# A helical minibinder against a DUF1330 domain-containing protein

The binder covers a surface of helices, strands and loops on a DUF1330 domain-containing protein from Pseudomonadota, where charged and polar side chains lie among small nonpolar patches. The starting design has 89 residues and meets this surface mainly through helix 1, with support from helix 2. All structures and binding outcomes here are computed predictions, and none comes from an assay.

Target sequence: MSAFLIANVEVTNPEQYKQYQEFSSIAMKTHNVKVLVRGGETVTLEGNAPLRTVVMEFDTLEQAQAFHDSEEYRRARQAREGAANMTMYVVQGL

Starting binder: DSLEERKKEKYRLYDKADKNLNKVDGAYEEVQYELNKLRQLIAKNKGNSKARAKYQKEYEEYKRKTADELARLKKALAKALAEYAEATK

The two are predicted to dock like this:
């Protein structure tokens, strides 16, 4: 079974968001995160799809939450403050 | 041609792909941000026909001015994503 960390993103300050991406890239490399979706083109089929989607795969919900709470990702979250409206959650996969 | 040199080269390729993806993604997001901001202004002013017409004109002008760049950025983004995926294998 796998678990997924999913981010639905509306960028509100593109220049500042680039700084977040530098830190988030470091965090993802440090924790060897398996990235399945990283801002690929989104096609809305029904309703209002997020403008940008990121999906990361982990072995467990606990590991996904631990990544979110890691020191490296906390630095990324601080850099992101005010640069995006983000809904981020972890979900159990099959 | 040592194991250590191959590891350094693999990291270099990953780092290059990651930085390029962030650069292309950033440029793409800047265009989308401006288009989305104008779309929101149009929707926000549906009860003010003069303001809505102004923002609609600005939206169409920006969209026209950036159409070729956006098409190029979509292709560059698809390529950058493919290179990132390859570098992370």
């Amino acid at each position: 079974m796998s678990a997924f960390l999913i981010a639905n993103v509306e960028v509100t300050n593109p220049e500042q968001y680039k700084q977040y991406q530098e830190f988030s890239s470091i965090a993802m490399k440090t924790h060897n995160v398996k990235v399945l979706v990283r801002g690929g083109e989104t096609v809305t089929l029904e309703g209002n799809a997020p403008l940008r989607t990121v999906v990361m795969e982990f072995d467990t919900l606990e590991q996904a939450q631990a990544f979110h709470d890691s020191e490296e990702y906390r630095r990324a979250r601080q850099a992101r403050e005010g640069a995006a409206n983000m809904t981020m959650y972890v979900v159990q996969g099959l | 041609d040592s194991l250590e040199e191959r590891k350094k080269e693999k990291y270099r390729l990953y780092d290059k792909a990651d930085k390029n993806l962030n650069k292309v993604d950033g440029a793409y997001e800047e265009v989308q941000y401006e288009l989305n901001k104008l779309r929101q202004l149009i929707a926000k002013n549906k009860g003010n026909s003069k303001a809505r017409a102004k923002y609609q004109k600005e939206y169409e002008e920006y969209k026209r001015k950036t159409a070729d760049e956006l098409a190029r950025l979509k292709k560059a983004l698809a390529k950058a994503l493919a290179e990132y995926a390859e570098a992370t294998k």

Each round applies script-chosen replacements to the baseline, the best design so far.

## Round 1: N22Q/L77D

Binder Asn22, in helix 1, hydrogen-bonds to target Ser25 and Arg38, while Leu77, in helix 2, grazes target Gly39. N22Q/L77D likely makes a poorer binder than the baseline and is dropped. The pose changes, with Gln22 only brushing target Ser25 and Lys29 and Asp77 finding no steady partner. The longer amide may miss the spacing those hydrogen bonds need.

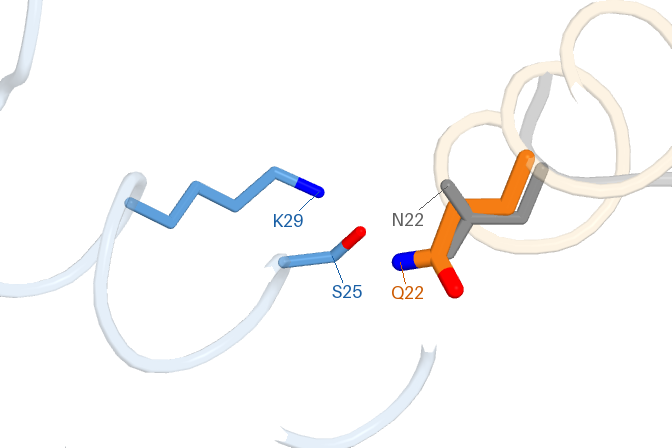
N22Q near target Ser25 and Lys29, with the old binder laid onto the new pose, the old side chain gray, the new one orange and target residues blue. The close-ups each come from a single predicted structure, whose polar contacts are dashed; the text goes by what most predictions agree on, which may be fewer bonds.

## Round 2: Y33R/L77P

Binder Tyr33, in helix 1, rests against target Thr12 and Pro14, and Leu77 skims target Gly39. The Y33R/L77P replacement greatly reduces predicted affinity, so the baseline stays. No reliable pose emerges. Proline probably disrupts helix 2, and arginine may be a poor substitute for a ring lying against a proline.

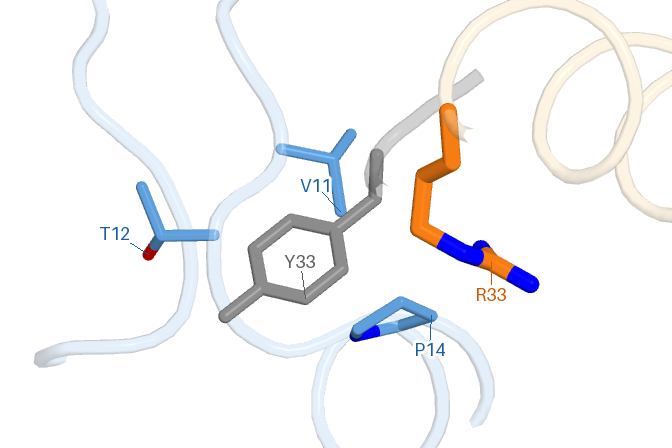
Y33R with target Val11, Thr12 and Pro14.

## Round 3: Y14E/L81Y

Binder Tyr14, in helix 1, lies against target Lys29, and Leu81, in helix 2, against target Arg38. Carrying Y14E/L81Y, the binder is impaired in predicted binding and is set aside. In an altered pose, Glu14 hardly reaches target Lys29 and Tyr81 has no lasting contact. An opposite charge near the lysine apparently cannot make up for the lost packing.

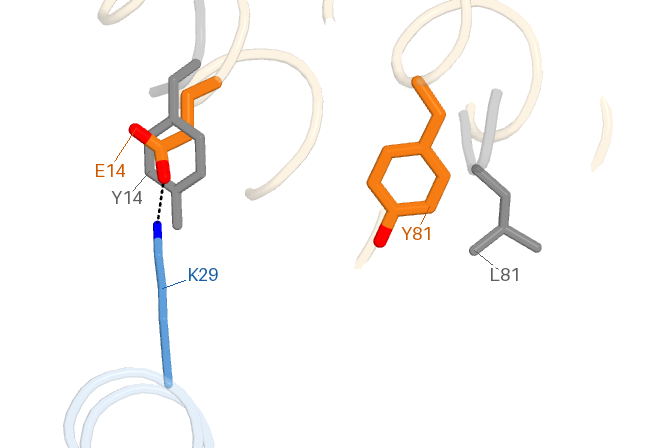
Y14E/L81Y with target Lys29, the old binder laid onto the new pose.

## Round 4: Y14I/E30D

Binder Tyr14 touches target Lys29. Binder Glu30, in helix 1, contacts target Pro14 and forms a salt bridge with Lys18, close to the like charge of target Glu15. Y14I/E30D weakens the modelled interaction and is not kept. The binder's placement is uncertain, though both smaller side chains may fall short of their partners.

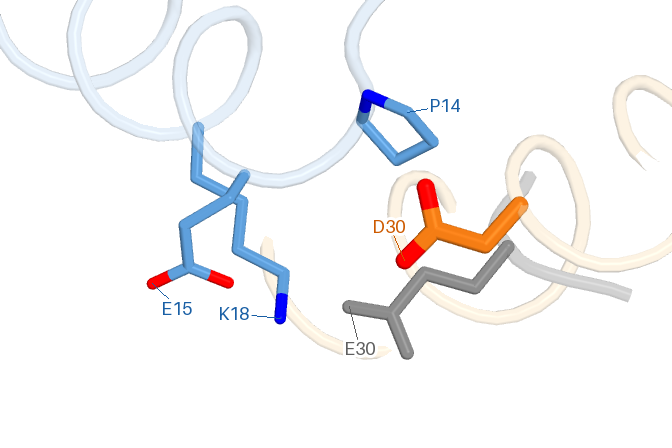
E30D overlaid on the baseline pose, with target Pro14, Glu15 and Lys18.

## Round 5: L77I/Y84V

In binder helix 2, Leu77 grazes target Gly39, while Tyr84 leans on target Arg38 and hydrogen-bonds to it. L77I/Y84V is likely a poorer binder than the baseline, which stands. The complex cannot be placed reliably. Valine lacks the ring's reach, and both new residues are beta-branched, which may suit the helix less well.

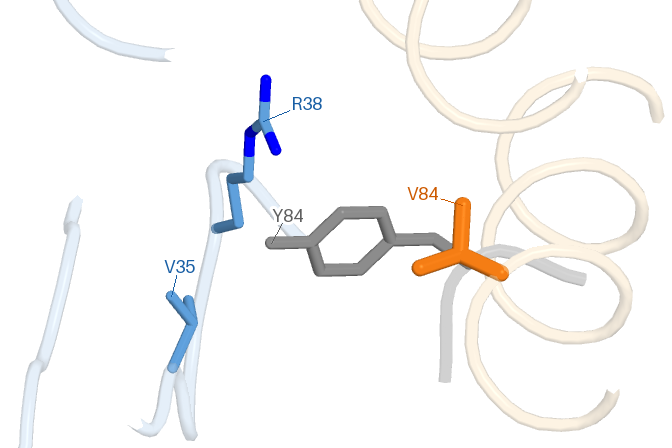
Y84V overlaid on the baseline pose, with target Val35 and Arg38.

## Round 6: D18E/L21W

In binder helix 1, Asp18 hydrogen-bonds to target Ser25 and forms a salt bridge with target Arg38, against which binder Leu21 also rests. The D18E/L21W replacement sharply reduces computed affinity and is discarded. No dependable pose remains. Since the charge is preserved, the longer acid or the bulky indole may be crowding the arginine.

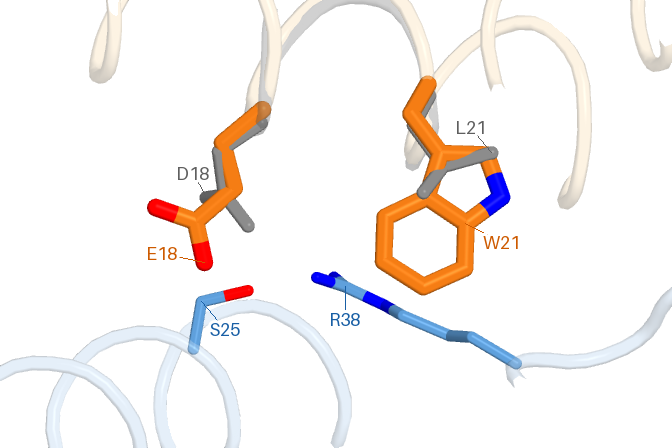
D18E/L21W overlaid on the baseline pose, with target Ser25 and Arg38.

## Round 7: N22Y/E30K

Binder Asn22 hydrogen-bonds to target Ser25 and Arg38, and binder Glu30 pairs with target Lys18. Carrying N22Y/E30K, the binder is severely impaired in predicted binding, and the baseline holds. The docking is unresolved. Tyrosine may be too large for the asparagine's place, and Lys30 could repel the target lysine.

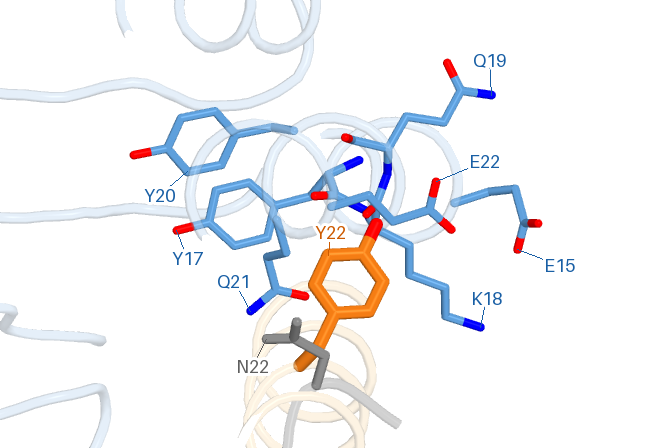
N22Y overlaid on the baseline pose, with target residues including Tyr17, Lys18 and Gln21.

## Round 8: D18Q/N36L

Binder Asp18 engages target Ser25 and Arg38, while Asn36, further along helix 1, touches target Leu51. D18Q/N36L is predicted to weaken the interaction and is dropped. Gln18 lies against target Ser25 and hydrogen-bonds to its backbone, but the Arg38 salt bridge is gone. Leu36 contacts target Glu10 and Leu51, and binder Asp15 gains a salt bridge to target Lys29. Losing the charge at position 18 plausibly outweighs these gains.

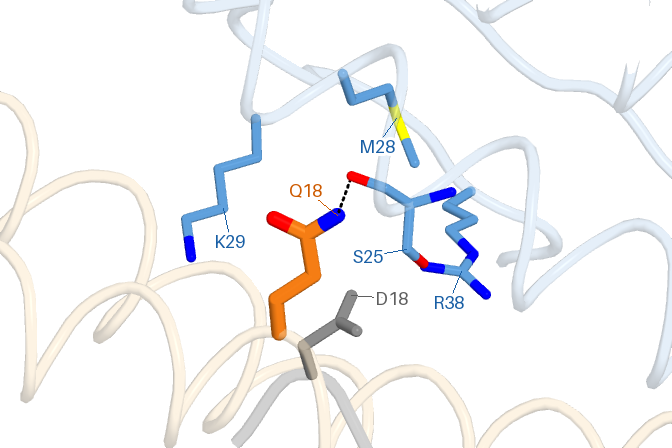
D18Q with target Ser25, Met28, Lys29 and Arg38.

## Round 9: D18H/Y33L

Binder Asp18 pairs with target Arg38, and binder Tyr33 covers target Thr12 and Pro14. D18H/Y33L likely gives a far poorer binder than the baseline and is not adopted. There is no trustworthy pose to inspect. Loss of the acid, the tyrosine ring or both could be responsible.

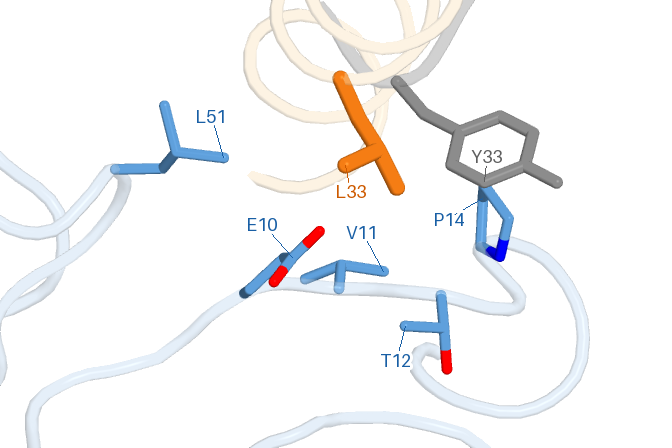
Y33L overlaid on the baseline pose, with target residues including Thr12 and Pro14.

## Round 10: L21Q/E30Y

Binder Leu21 rests on target Arg38, and binder Glu30 meets target Pro14 and Lys18. The L21Q/E30Y replacement reduces expected affinity, leaving the baseline in place. The new contacts are uncertain. Glutamine may offer the arginine a poorer packing surface, and tyrosine cannot supply the salt bridge to the lysine.

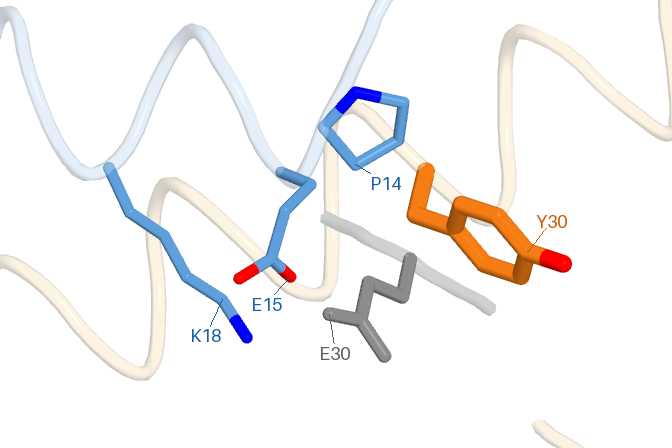
E30Y overlaid on the baseline pose, with target Pro14, Glu15 and Lys18.

## Round 11: D25E/Y84F

Binder Asp25, in helix 1, hydrogen-bonds to target Gln21 and forms a salt bridge with target Arg52. Binder Tyr84 hydrogen-bonds to target Arg38. Carrying D25E/Y84F, the binder is essentially unchanged in predicted binding, so the baseline stays.

Glu25 keeps the old partners and adds a salt bridge to target Arg38, while Phe84 rests on target Val35 instead of Arg38. Binder Glu29 loses its salt bridge to target Arg52 and touches target Val11. Gains and losses may cancel, with an acid and a ring still in place.

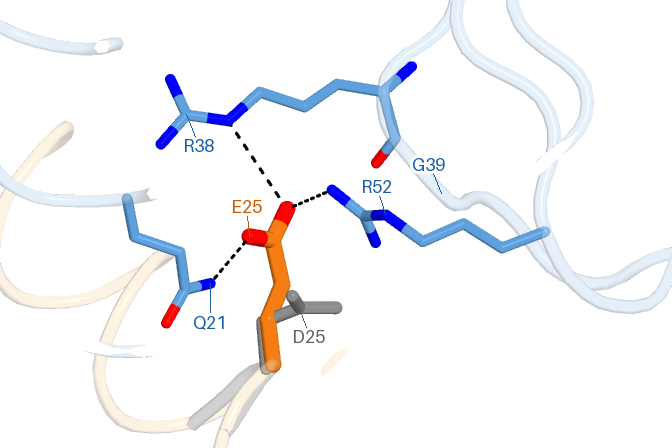
D25E with target Gln21, Arg38, Gly39 and Arg52.

## Round 12: D25T/E30Q

Binder Asp25 and Glu30 form salt bridges with target Arg52 and Lys18, respectively. D25T/E30Q greatly weakens the computed interaction and is discarded. The binder finds no convincing placement. Neutralizing both acids probably spoils the match to these basic residues, though their separate shares are unknown.

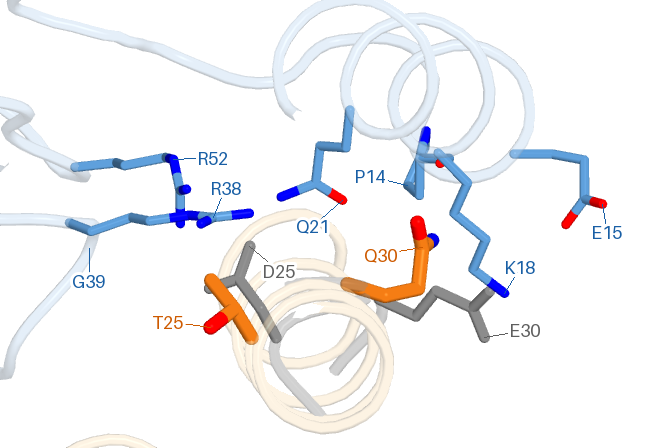
D25T/E30Q overlaid on the baseline pose, with target residues including Lys18, Gln21 and Arg52.

## Round 13: G26S/N36H

In binder helix 1, Gly26 just brushes target Lys18, and Asn36 touches target Leu51. G26S/N36H is predicted to make a better binder and becomes the baseline. Ser26 sits against target Lys18 and hydrogen-bonds to target Gln21. His36 keeps the Leu51 contact and adds packing and a hydrogen bond with target Glu10. Either may help, since each adds polar contact without giving up an existing partner.

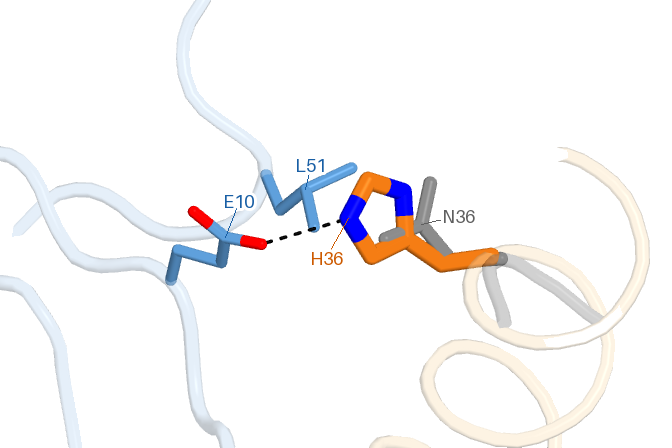
N36H with target Glu10 and Leu51.

## Round 14: N22Q/Y33L

Binder Asn22 still hydrogen-bonds to target Ser25 and Arg38, and binder Tyr33 lies on target Thr12 and Pro14. The N22Q/Y33L replacement strongly reduces predicted affinity and is dropped. No pose is dependable. As in earlier rounds, the short amide and the aromatic ring seem hard to replace, although neither change is tested alone.

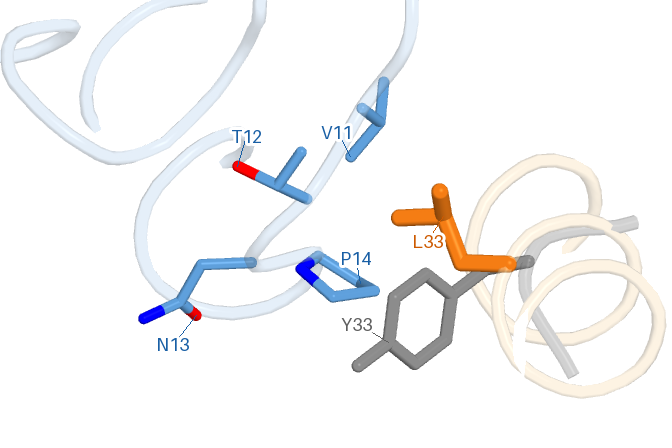
Y33L overlaid on the baseline pose, with target Val11, Thr12, Asn13 and Pro14.

## Round 15: E29I/A71K

Binder Glu29, in helix 1, forms a salt bridge with target Arg52, while Ala71, in helix 2, has no persistent target contact. Carrying E29I/A71K, the binder is greatly improved in predicted binding, and both replacements join the baseline.

Ile29 nestles against target Val11, Tyr17 and Arg52, whereas Lys71 gains no steady partner. This site appears to prefer nonpolar packing to another acid, perhaps because binder Asp25 already pairs with the arginine. The contacts point to Ile29, but an indirect contribution from Lys71 cannot be excluded.

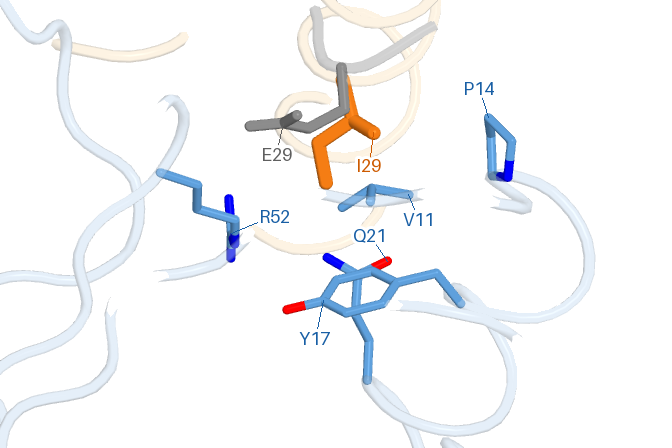
E29I with target Val11, Pro14, Tyr17, Gln21 and Arg52.

## Round 16: D18N/Y84M

Binder Asp18 engages target Ser25 and Arg38, and binder Tyr84 lies against target Val35 and Arg38, hydrogen-bonding to the latter. D18N/Y84M weakens the predicted interaction and is not kept. Asn18 retains the Ser25 hydrogen bond without the salt bridge, and Met84 makes no lasting contact. Binder Asp25 picks up target Arg38, but binder His36 and Gln40 let go of target Glu10. Removing the acid and the ring may unsettle even the far end of the interface.

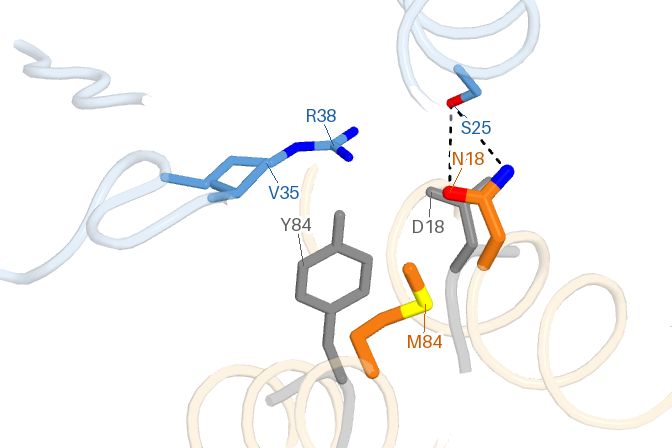
D18N/Y84M with target Ser25, Val35 and Arg38.

## The resulting design

The best design is the round 15 baseline, carrying G26S/E29I/N36H/A71K. It is predicted to bind far better than the start, with a confidently modelled interface.

Final binder: DSLEERKKEKYRLYDKADKNLNKVDSAYIEVQYELHKLRQLIAKNKGNSKARAKYQKEYEEYKRKTADELKRLKKALAKALAEYAEATK

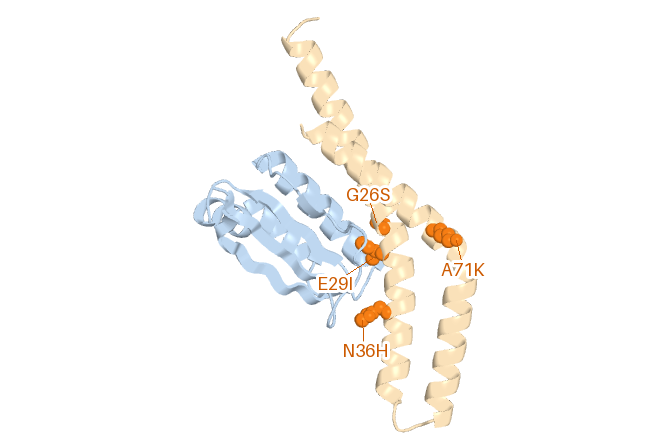
The final complex, with the target pale blue, the binder pale orange and the side chains that differ from the start as orange spheres.

## What the target wants

Because replacements come in pairs, preferences at single positions are inferences. Around target Ser25 and Arg38, the predictions favor a short acid at binder position 18, a short amide at 22, leucines at 21 and 81, and an aromatic ring at 84. They also favor an acid at binder position 25, facing target Gln21 and Arg52. Glutamate there is tolerated together with phenylalanine at 84.

Further along helix 1, the favored residues are a small polar one at 26 for target Gln21, a branched nonpolar one at 29 for target Val11 and Tyr17, tyrosine at 33 for target Thr12 and Pro14, and histidine at 36 for target Glu10 and Leu51. Binder Tyr14, Gln40, Lys74 and Leu77 complete the final interface, meeting target Lys29, Glu10, Glu41 and Gly40, respectively. Binder Glu30 is not among the final contacts, yet every variant replacing it fares worse.

The predictions disfavor neutralizing the binder's acids at 18 and 25, enlarging the side chains at 21 and 22, removing the rings at 14, 33 and 84, and putting proline into helix 2.